User: The target is the pyridoxamine 5'-phosphate oxidase N-terminal domain-containing protein.

Target sequence: MDAWTALGEGKYLLVTTFKRDGTPVATPVWVAVDGTDLVFWTVRDSWKVKRLRRDPRVEVGPSDLRGNPLGPSTAARARLLDDPTSERVRRLIQRKYGILGRLTIGGSRLRRGTKGTIGVAISQDPPPA

Starting antibody Fv, numbered sequentially along each chain: VH: QVQLVQSGAEVKKPGASVKVSCKASGYTSTLGSNHWVRQAPGQGLEWMGWIVPAYGLTNYAQKVQGRVTMTADTSTSTAYMDLRSLRSDDTAVYYCARENFSAAMSVWGQGTTVTVSS VL: DIVMTQTPLSLSVTPGQPASISCKSSQSLLDINGNTYLYWYLQKPGQPPQLLIYEVSNRASGVPDRFSGSGSGTDFTLKISRVEAEDVGIYYCMQNLNFVLTFGQGTKVEIK

Modelled complex:
Amino acid sequence: MDAWTALGEGKYLLVTTFKRDGTPVATPVWVAVDGTDLVFWTVRDSWKVKRLRRDPRVEVGPSDLRGNPLGPSTAARARLLDDPTSERVRRLIQRKYGILGRLTIGGSRLRRGTKGTIGVAISQDPPPA
Amino acid sequence: QVQLVQSGAEVKKPGASVKVSCKASGYTSTLGSNHWVRQAPGQGLEWMGWIVPAYGLTNYAQKVQGRVTMTADTSTSTAYMDLRSLRSDDTAVYYCARENFSAAMSVWGQGTTVTVSS
Amino acid sequence: DIVMTQTPLSLSVTPGQPASISCKSSQSLLDINGNTYLYWYLQKPGQPPQLLIYEVSNRASGVPDRFSGSGSGTDFTLKISRVEAEDVGIYYCMQNLNFVLTFGQGTKVEIK
């Protein structure tokens, strides 16, 4: 299993997004592997999503639940997903995180509606030429 | 890779309590649920409840609601099931089982025999 | 609670022949997200149960490909394409749709 896929198999992914002034903001998220992408699910109306709309650059690395890094970060790019693809991400997260994942996503759907959350795909940067 | 080792057999009288332990070795996730399933002699499997160790979140089968408490100590990777007000029909083998994906009970302990007799 | 009903309750099979076990639930096991929470377990003599199939049709790690699961809604089937001596034991279906888990009664599989 390569280092990129291993990031998606871990308990938490530390996703670093950037403010307009370049300040890094690191947050731990639940993550799954979707083909060659890492995917996560988050609140649509959040600062993380607002930052990604402006700047798709991210850094990703392994994390604990509190956001402490467990290894090195790597550069990557994120994109916000459409509604059908966001639904697939929710299914992947539910599958990976078992009962807790099902309760968390189900509870969020009751509180926020389906469109209150959004999936995000993270692609590895191309290797240098 | 993960093994679950349960505490030893118990003999109890009606009205007593029993506490069974389940220690995980190897890699385990505190986000996965730990289940307790019992099997009376010659009978099928009966789910008793689950706990998510990271949050202490529990859910119990209706038949044992009010008599069971499930706890977990994440620092020792050990789950516990405390069953109170024991009756003769609580005589069973008690298994712990661990979820690690898809809400599947993918790893099981060896079982703990609890005998309730006067 | 969701009732899980297995048929047959006992099955005697000639080695190398196929076996089929039916499991029916009292309500659909399909959730709002399109997942179906139906599982199969095997309890060999003197052993704890072991996971065979998760989410209807997915084999757990190390489970031989002669085991297959199928079905939808309320009707599910476990098939063994060629029964071997090591397959003897009691097979249980189980559901986890509503976070209250229930098992079928079990199907005892023996070699003739």
């Amino acid at each position: 299993m390569d280092a990129w896929t291993a990031l998606g198999e871990g308990k938490y992914l530390l996703v670093t997004t950037f403010k307009r002034d370049g300040t890094p903001v690191a947050t731990p998220v639940w993550v799954a592997v979707d083909g060659t992408d890492l995917v996560f699910w988050t609140v649509r109306d959040s600062w993380k999503v607002k930052r990604l709309r402006r700047d798709p650059r991210v850094e990703v690395g392994p994390s604990d639940l509190r956001g402490n890094p467990l290894g090195p970060s790597t550069a990557a790019r994120a994109r916000l997903l459409d509604d059908p693809t966001s639904e697939r991400v929710r299914r992947l997260i539910q599958r990976k995180y078992g009962i807790l994942g099902r309760l968390t996503i189900g509870g969020s759907r009751l509180r926020r509606g389906t469109k209150g959350t959004i999936g995000v795909a993270i692609s590895q940067d191309p290797p240098p030429a | 890779q993960v093994q679950l080792v349960q505490s030893g057999a118990e003999v109890k009288k009606p009205g007593a309590s029993v506490k069974v332990s389940c220690k995980a070795s190897g890699y385990t996730s505190t986000l996965g649920s730990n289940h307790w399933v019992r099997q009376a002699p010659g009978q099928g499997l009966e789910w008793m409840g689950w706990i998510v160790p990271a949050y202490g979140l529990t859910n119990y089968a209706q038949k044992v609601q009010g008599r069971v408490t499930m706890t977990a100590d994440t620092s020792t990777s050990t789950a516990y099931m405390d069953l109170r007000s024991l009756r003769s029909d609580d005589t069973a083998v008690y298994y712990c089982a661990r979820e690690n994906f898809s809400a599947a009970m993918s790893v099981w302990g060896q079982g703990t025999t609890v005998t309730v007799s006067s | 609670d969701i009732v899980m009903t297995q048929t047959p309750l006992s099955l005697s099979v000639t080695p190398g022949q196929p076996a089929s076990i039916s499991c029916k639930s009292s309500q659909s096991l399909l959730d709002i997200n399109g997942n179906t929470y139906l599982y199969w377990y095997l309890q060999k003599p003197g052993q704890p149960p072991q996971l065979l199939i998760y989410e209807v049709s997915n084999r757990a790690s190390g489970v031989p490909d002669r085991f297959s699961g199928s079905g939808s809604g309320t009707d599910f089937t476990l098939k063994i394409s060629r029964v071997e001596a090591e397959d003897v034991g009691i097979y249980y279906c189980m559901q986890n749709l509503n976070f209250v888990l229930t098992f079928g009664q079990g199907t005892k599989v023996e070699i003739k």

The structures and binding changes discussed here are computed predictions, not measurements.

How does VL p.Ile32Val, in CDR-L1, fare?

Advisor: It scores level with the starting design, which remains the incumbent. VL Ile32 only grazes target Arg109, and the shorter valine has no lasting contact, so there seems little to lose here. Elsewhere, VH Val52 settles against target Leu100.

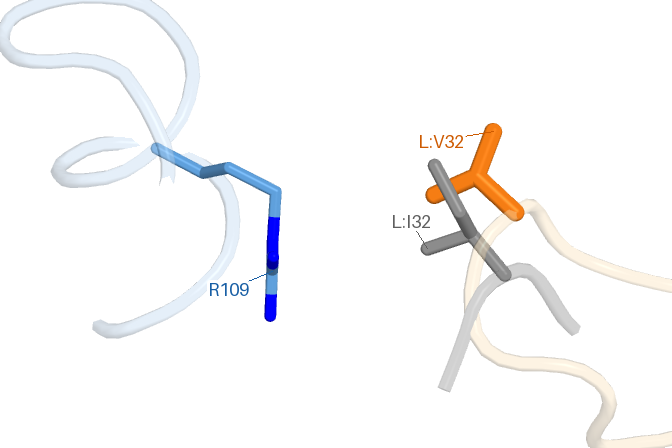
VL p.Ile32Val beside target Arg109, with the old side chain in gray, the new one in orange and the target in blue. In every panel, a dashed line is a polar contact in that particular model; the description keeps to bonds found in a majority of the models.

User: What about VH p.Val52Ile, in CDR-H2?

Advisor: This mutant is predicted to bind better and becomes the incumbent. Valine just reaches target Leu100, whereas isoleucine rests against it, so the extra carbon probably improves the hydrophobic fit. VH Phe101 also gains contact with target Lys11 and Tyr97, while VH Ser102 loses its backbone hydrogen bond to target Arg95.

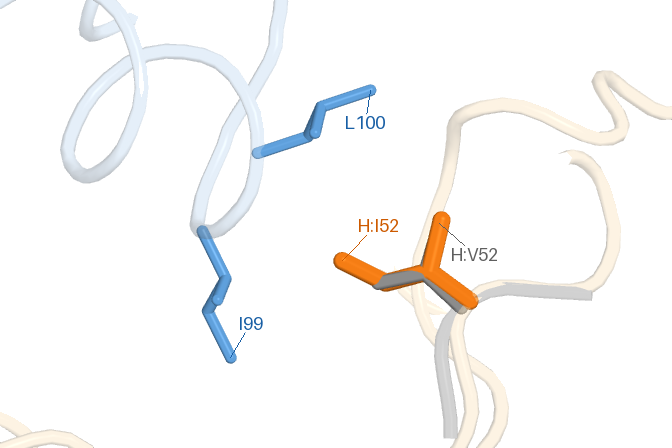
VH p.Val52Ile with target Ile99 and Leu100.

User: And VL p.Glu55Leu, in CDR-L2?

Advisor: It scores far below the incumbent and is dropped. The glutamate lies against target Arg95 and forms a salt bridge with it, which leucine cannot do. Losing that charge pairing is a plausible cause, but the mutant cannot be placed reliably on the target, so its contacts are unknown.

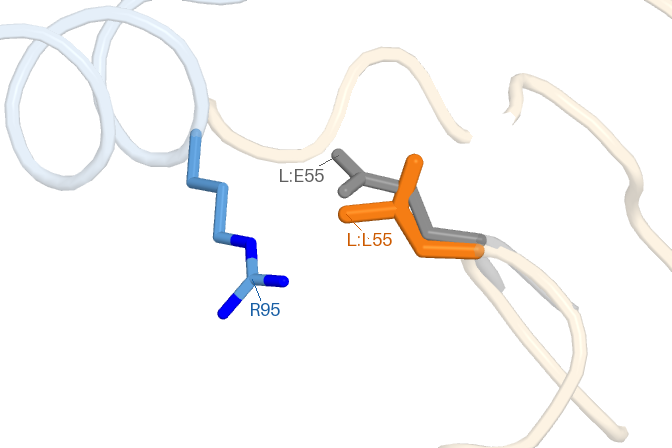
VL p.Glu55Leu overlaid on the earlier design's pose, with target Arg95.

User: What does VL p.Phe99Trp do in CDR-L3?

Advisor: Predicted binding is much worse, so phenylalanine stays. It nestles against target Ile99, Arg102 and Leu103, a largely hydrophobic helical surface. The larger tryptophan ring may not fit there, though its modelled complex is too uncertain to show this.

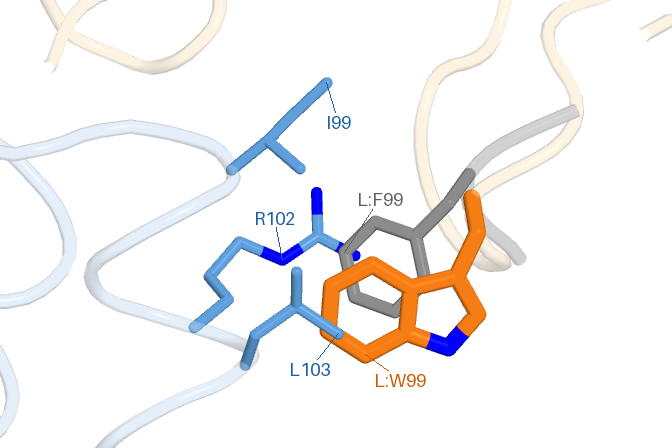
VL p.Phe99Trp with target Ile99, Arg102 and Leu103.

User: How about VL p.Asn35Asp, in CDR-L1?

Advisor: It scores above the incumbent and replaces it. Asparagine hydrogen-bonds to target Gln94, while aspartate instead forms salt bridges with target Arg91 and Arg95. The side chains are similar in size, so the gain likely comes from placing negative charge beside a basic helix. VH Ser102 also regains its backbone bond to target Arg95, and VH Phe101 loses contact with target Lys11 and Tyr97.

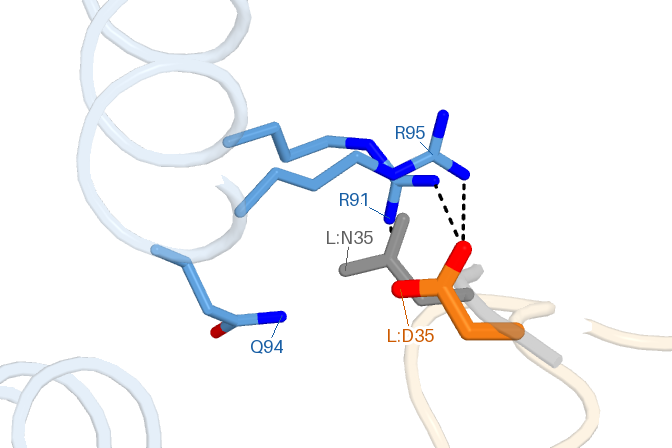
VL p.Asn35Asp with target Arg91, Gln94 and Arg95.

User: What happens with VH p.Leu31Val and VL p.Asp35Glu together?

Advisor: Predicted binding is about the same, and neither mutation is kept. In CDR-H1, VH Leu31 touches target Lys11, Tyr12, Tyr97 and Leu100, and valine retains all but Tyr97. VL Glu35 preserves the salt bridges to target Arg91 and Arg95. Each keeps its predecessor's chemical character, which may explain the tie, although opposing effects could also cancel.

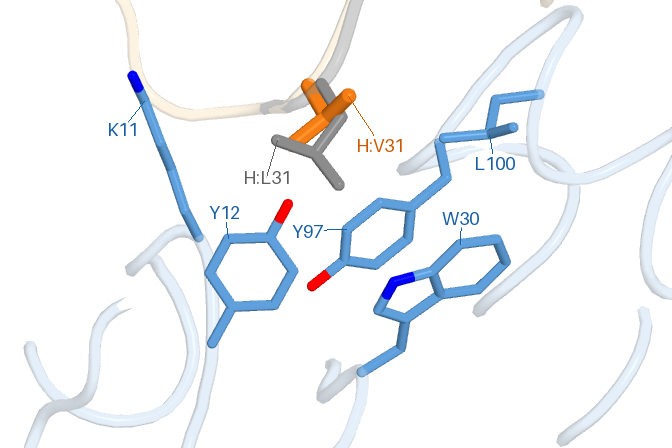
VH p.Leu31Val with target Lys11, Tyr12, Trp30, Tyr97 and Leu100.

User: And VH p.Ala103Leu with VL p.Asp35Pro?

Advisor: The pair scores far below the incumbent and is discarded. VH Ala103, in CDR-H3, brushes target Gly98, Ile99 and Arg102, where leucine might be crowded. Proline removes the VL charge that pairs with target Arg91 and Arg95, and could distort its loop. With no dependable structure for this mutant, and neither mutation tested alone, the loss cannot be assigned.

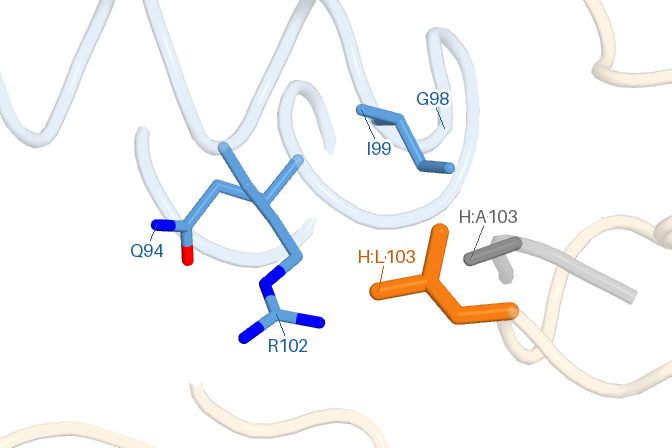
VH p.Ala103Leu with target Gln94, Gly98, Ile99 and Arg102.

User: How does VH p.His35Asn, in CDR-H1, compare?

Advisor: It is predicted to bind worse, so histidine remains. Histidine makes only glancing contact with target Ile99, and asparagine has no stable contact. That small difference does not readily explain the result.

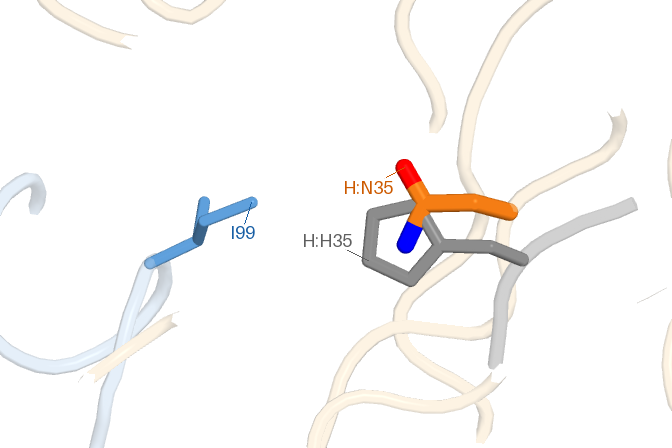
VH p.His35Asn with target Ile99.

User: What about VH p.Gly32Leu plus VH p.Ala103Ser?

Advisor: This mutant scores far above the incumbent, and both mutations carry forward. VH Gly32 has no persistent contact, but leucine leans against target Tyr97. VH Ser103 replaces alanine's faint contacts with a hydrogen bond to target Arg102, and VH Thr30 gains one to target Lys11. Covering an aromatic ring and giving arginine a small polar partner could each help, but their contributions cannot be separated here.

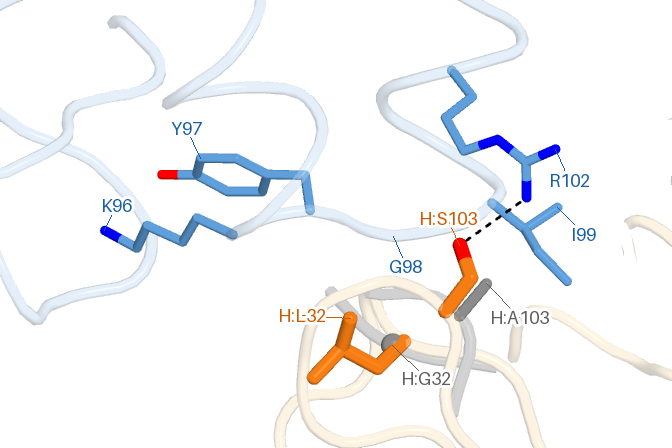
VH p.Ala103Ser and VH p.Gly32Leu with target Lys96, Tyr97, Gly98, Ile99 and Arg102.

User: What does VH p.Leu32Gln do?

Advisor: It scores below the incumbent, which keeps its leucine. Glutamine gives up the contact with target Tyr97 and merely skims target Lys96. Since VH Ser103 is unchanged, this suggests that the leucine matters in its own right, probably because a nonpolar side chain suits the ring better than an amide.

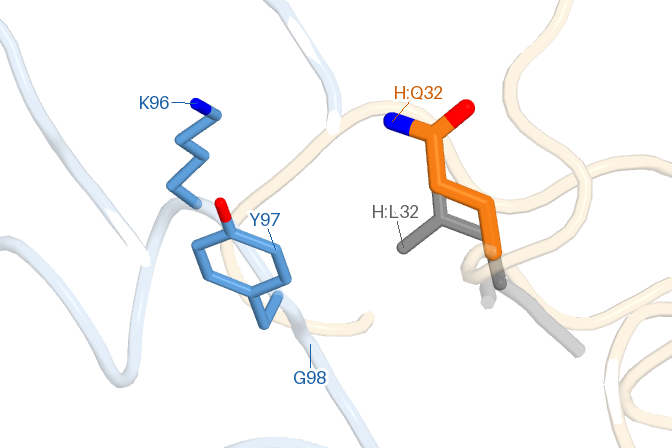
VH p.Leu32Gln with target Lys96, Tyr97 and Gly98.

User: And VH p.Asn100Ile, in CDR-H3?

Advisor: The prediction is essentially unchanged, and asparagine stays. Either side chain only brushes target Lys96. Elsewhere, VL Asp35 trades its salt bridge with target Arg95 for one with target Arg90. VL Asn33 also meets target Arg90 but loses hydrogen bonds to target Arg91 and Gln94, while VL Tyr37 gains one to that glutamine. These shifts appear to balance.

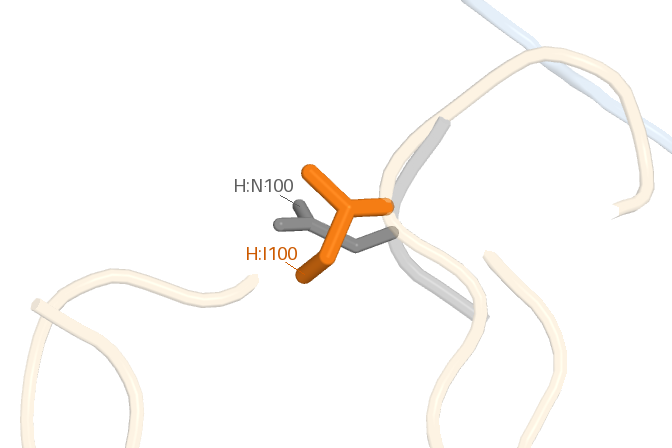
VH p.Asn100Ile, with no target residue near enough to be drawn.

User: How do VH p.Leu31Ile and VH p.His35Leu fare together?

Advisor: They are predicted to bind far worse, and the incumbent stands. VH Leu31 sits among target Lys11, Tyr12, Tyr97 and Leu100, while VH His35 lightly touches target Ile99. The mutant's placement is too uncertain to describe new contacts. The earlier loss with asparagine makes replacing the histidine a suspect, but isoleucine's different branching could also matter.

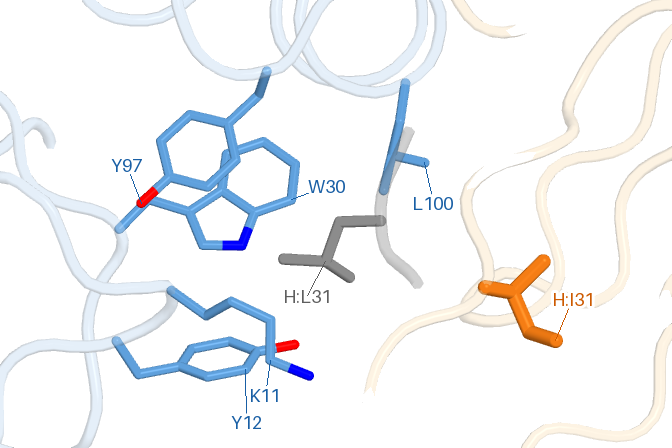
VH p.Leu31Ile overlaid on the earlier design's pose, with target Lys11, Tyr12, Trp30, Tyr97 and Leu100.

User: What about VH p.Leu32Met?

Advisor: Methionine scores below leucine and is not adopted. It still lies against target Tyr97, but VH Thr30 loses its hydrogen bond to target Lys11, and VH Leu31 loses contact with that lysine. Hydrophobicity alone seems insufficient: leucine's compact, branched shape may seat the loop better than the longer, more flexible methionine or glutamine.

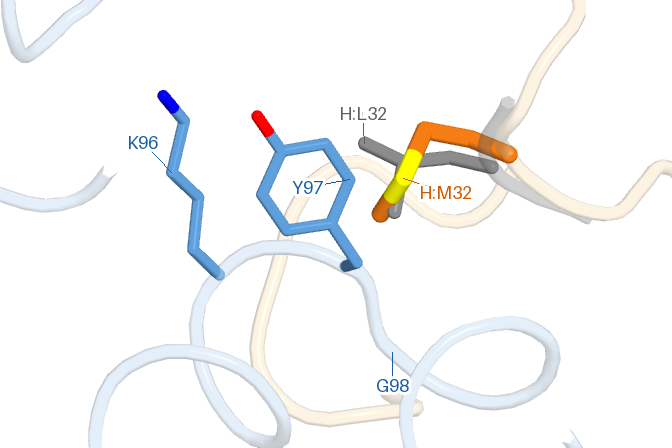
VH p.Leu32Met with target Lys96, Tyr97 and Gly98.

User: And VH p.Thr30Ile with VL p.Asp35Glu?

Advisor: The mutant scores about even with the incumbent, so neither mutation is retained. Isoleucine loses threonine's hydrogen bond to target Lys11. Glutamate keeps the salt bridges to target Arg91 and Arg95 and adds close contact with the former, while VL Asn33 loses its backbone hydrogen bond to target Arg91. The lost bonds may be minor, or the added contact may offset them.

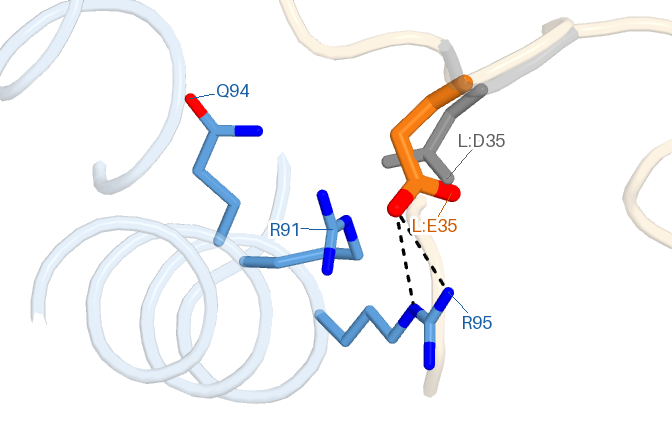
VL p.Asp35Glu with target Arg91, Gln94 and Arg95.

User: What does VH p.Ser102Arg do in CDR-H3?

Advisor: It is predicted to bind worse, leaving serine in place. Arginine keeps the backbone hydrogen bond to target Arg95 and lies alongside that residue, but this brings positive charges together. Repulsion probably outweighs the added contact, including a new one between VH Glu99 and target Ile99.

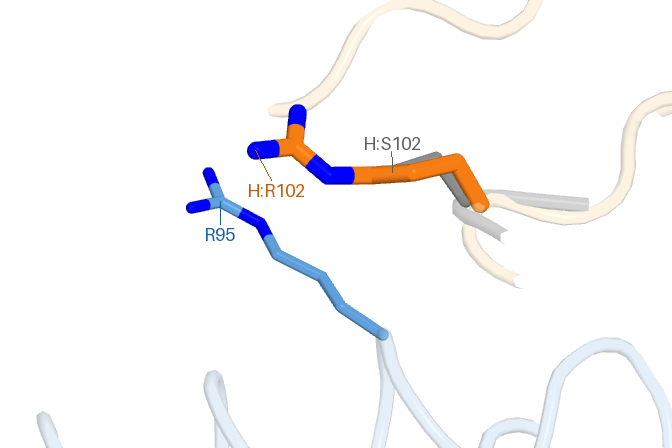
VH p.Ser102Arg with target Arg95.

User: Which design is best overall?

Advisor: The incumbent carrying VH p.Gly32Leu, VH p.Val52Ile, VH p.Ala103Ser and VL p.Asn35Asp. It is predicted to bind far better than the starting design, and its interface is modelled with confidence.

Its sequence: VH: QVQLVQSGAEVKKPGASVKVSCKASGYTSTLLSNHWVRQAPGQGLEWMGWIIPAYGLTNYAQKVQGRVTMTADTSTSTAYMDLRSLRSDDTAVYYCARENFSSAMSVWGQGTTVTVSS VL: DIVMTQTPLSLSVTPGQPASISCKSSQSLLDINGDTYLYWYLQKPGQPPQLLIYEVSNRASGVPDRFSGSGSGTDFTLKISRVEAEDVGIYYCMQNLNFVLTFGQGTKVEIK

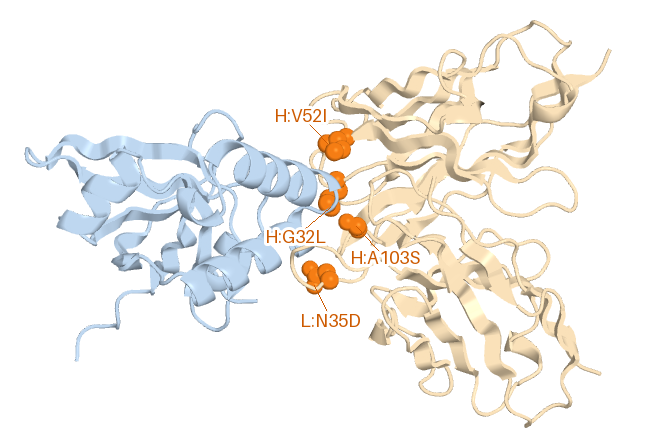
The whole final complex, with the target in pale blue, the binder in pale orange and side chains that differ from the start as orange spheres.

User: What does this target want from a binder?

Advisor: The predictions favor closely fitted hydrophobic side chains around target Tyr97 and Leu100: leucine at VH 32 and isoleucine at VH 52, alongside VH Leu31 and VH Tyr55. VL Phe99 covers target Ile99, Arg102 and Leu103, with VH Trp50 also meeting that isoleucine.

Facing target Arg91 and Arg95, they favor acidic residues: glutamate at VL 55 and aspartate at VL 35, where glutamate also appears tolerated in paired mutants.

Hydrogen bonds complete the modelled interface. Target Arg102 bonds to the backbones of VL Asn96 and VL Leu97 and to VH Ser103, whose separate benefit is untested. VH Glu99 and VH Ser102 engage the target's backbone, and VL Asn33 bonds to target Arg91, Gln94 and Arg109.

The predictions argue against leucine at VL 55, tryptophan at VL 99, arginine at VH 102, glutamine or methionine at VH 32, and leucine at VH 103 combined with proline at VL 35. They also favor keeping VH His35, despite how little of the target it touches.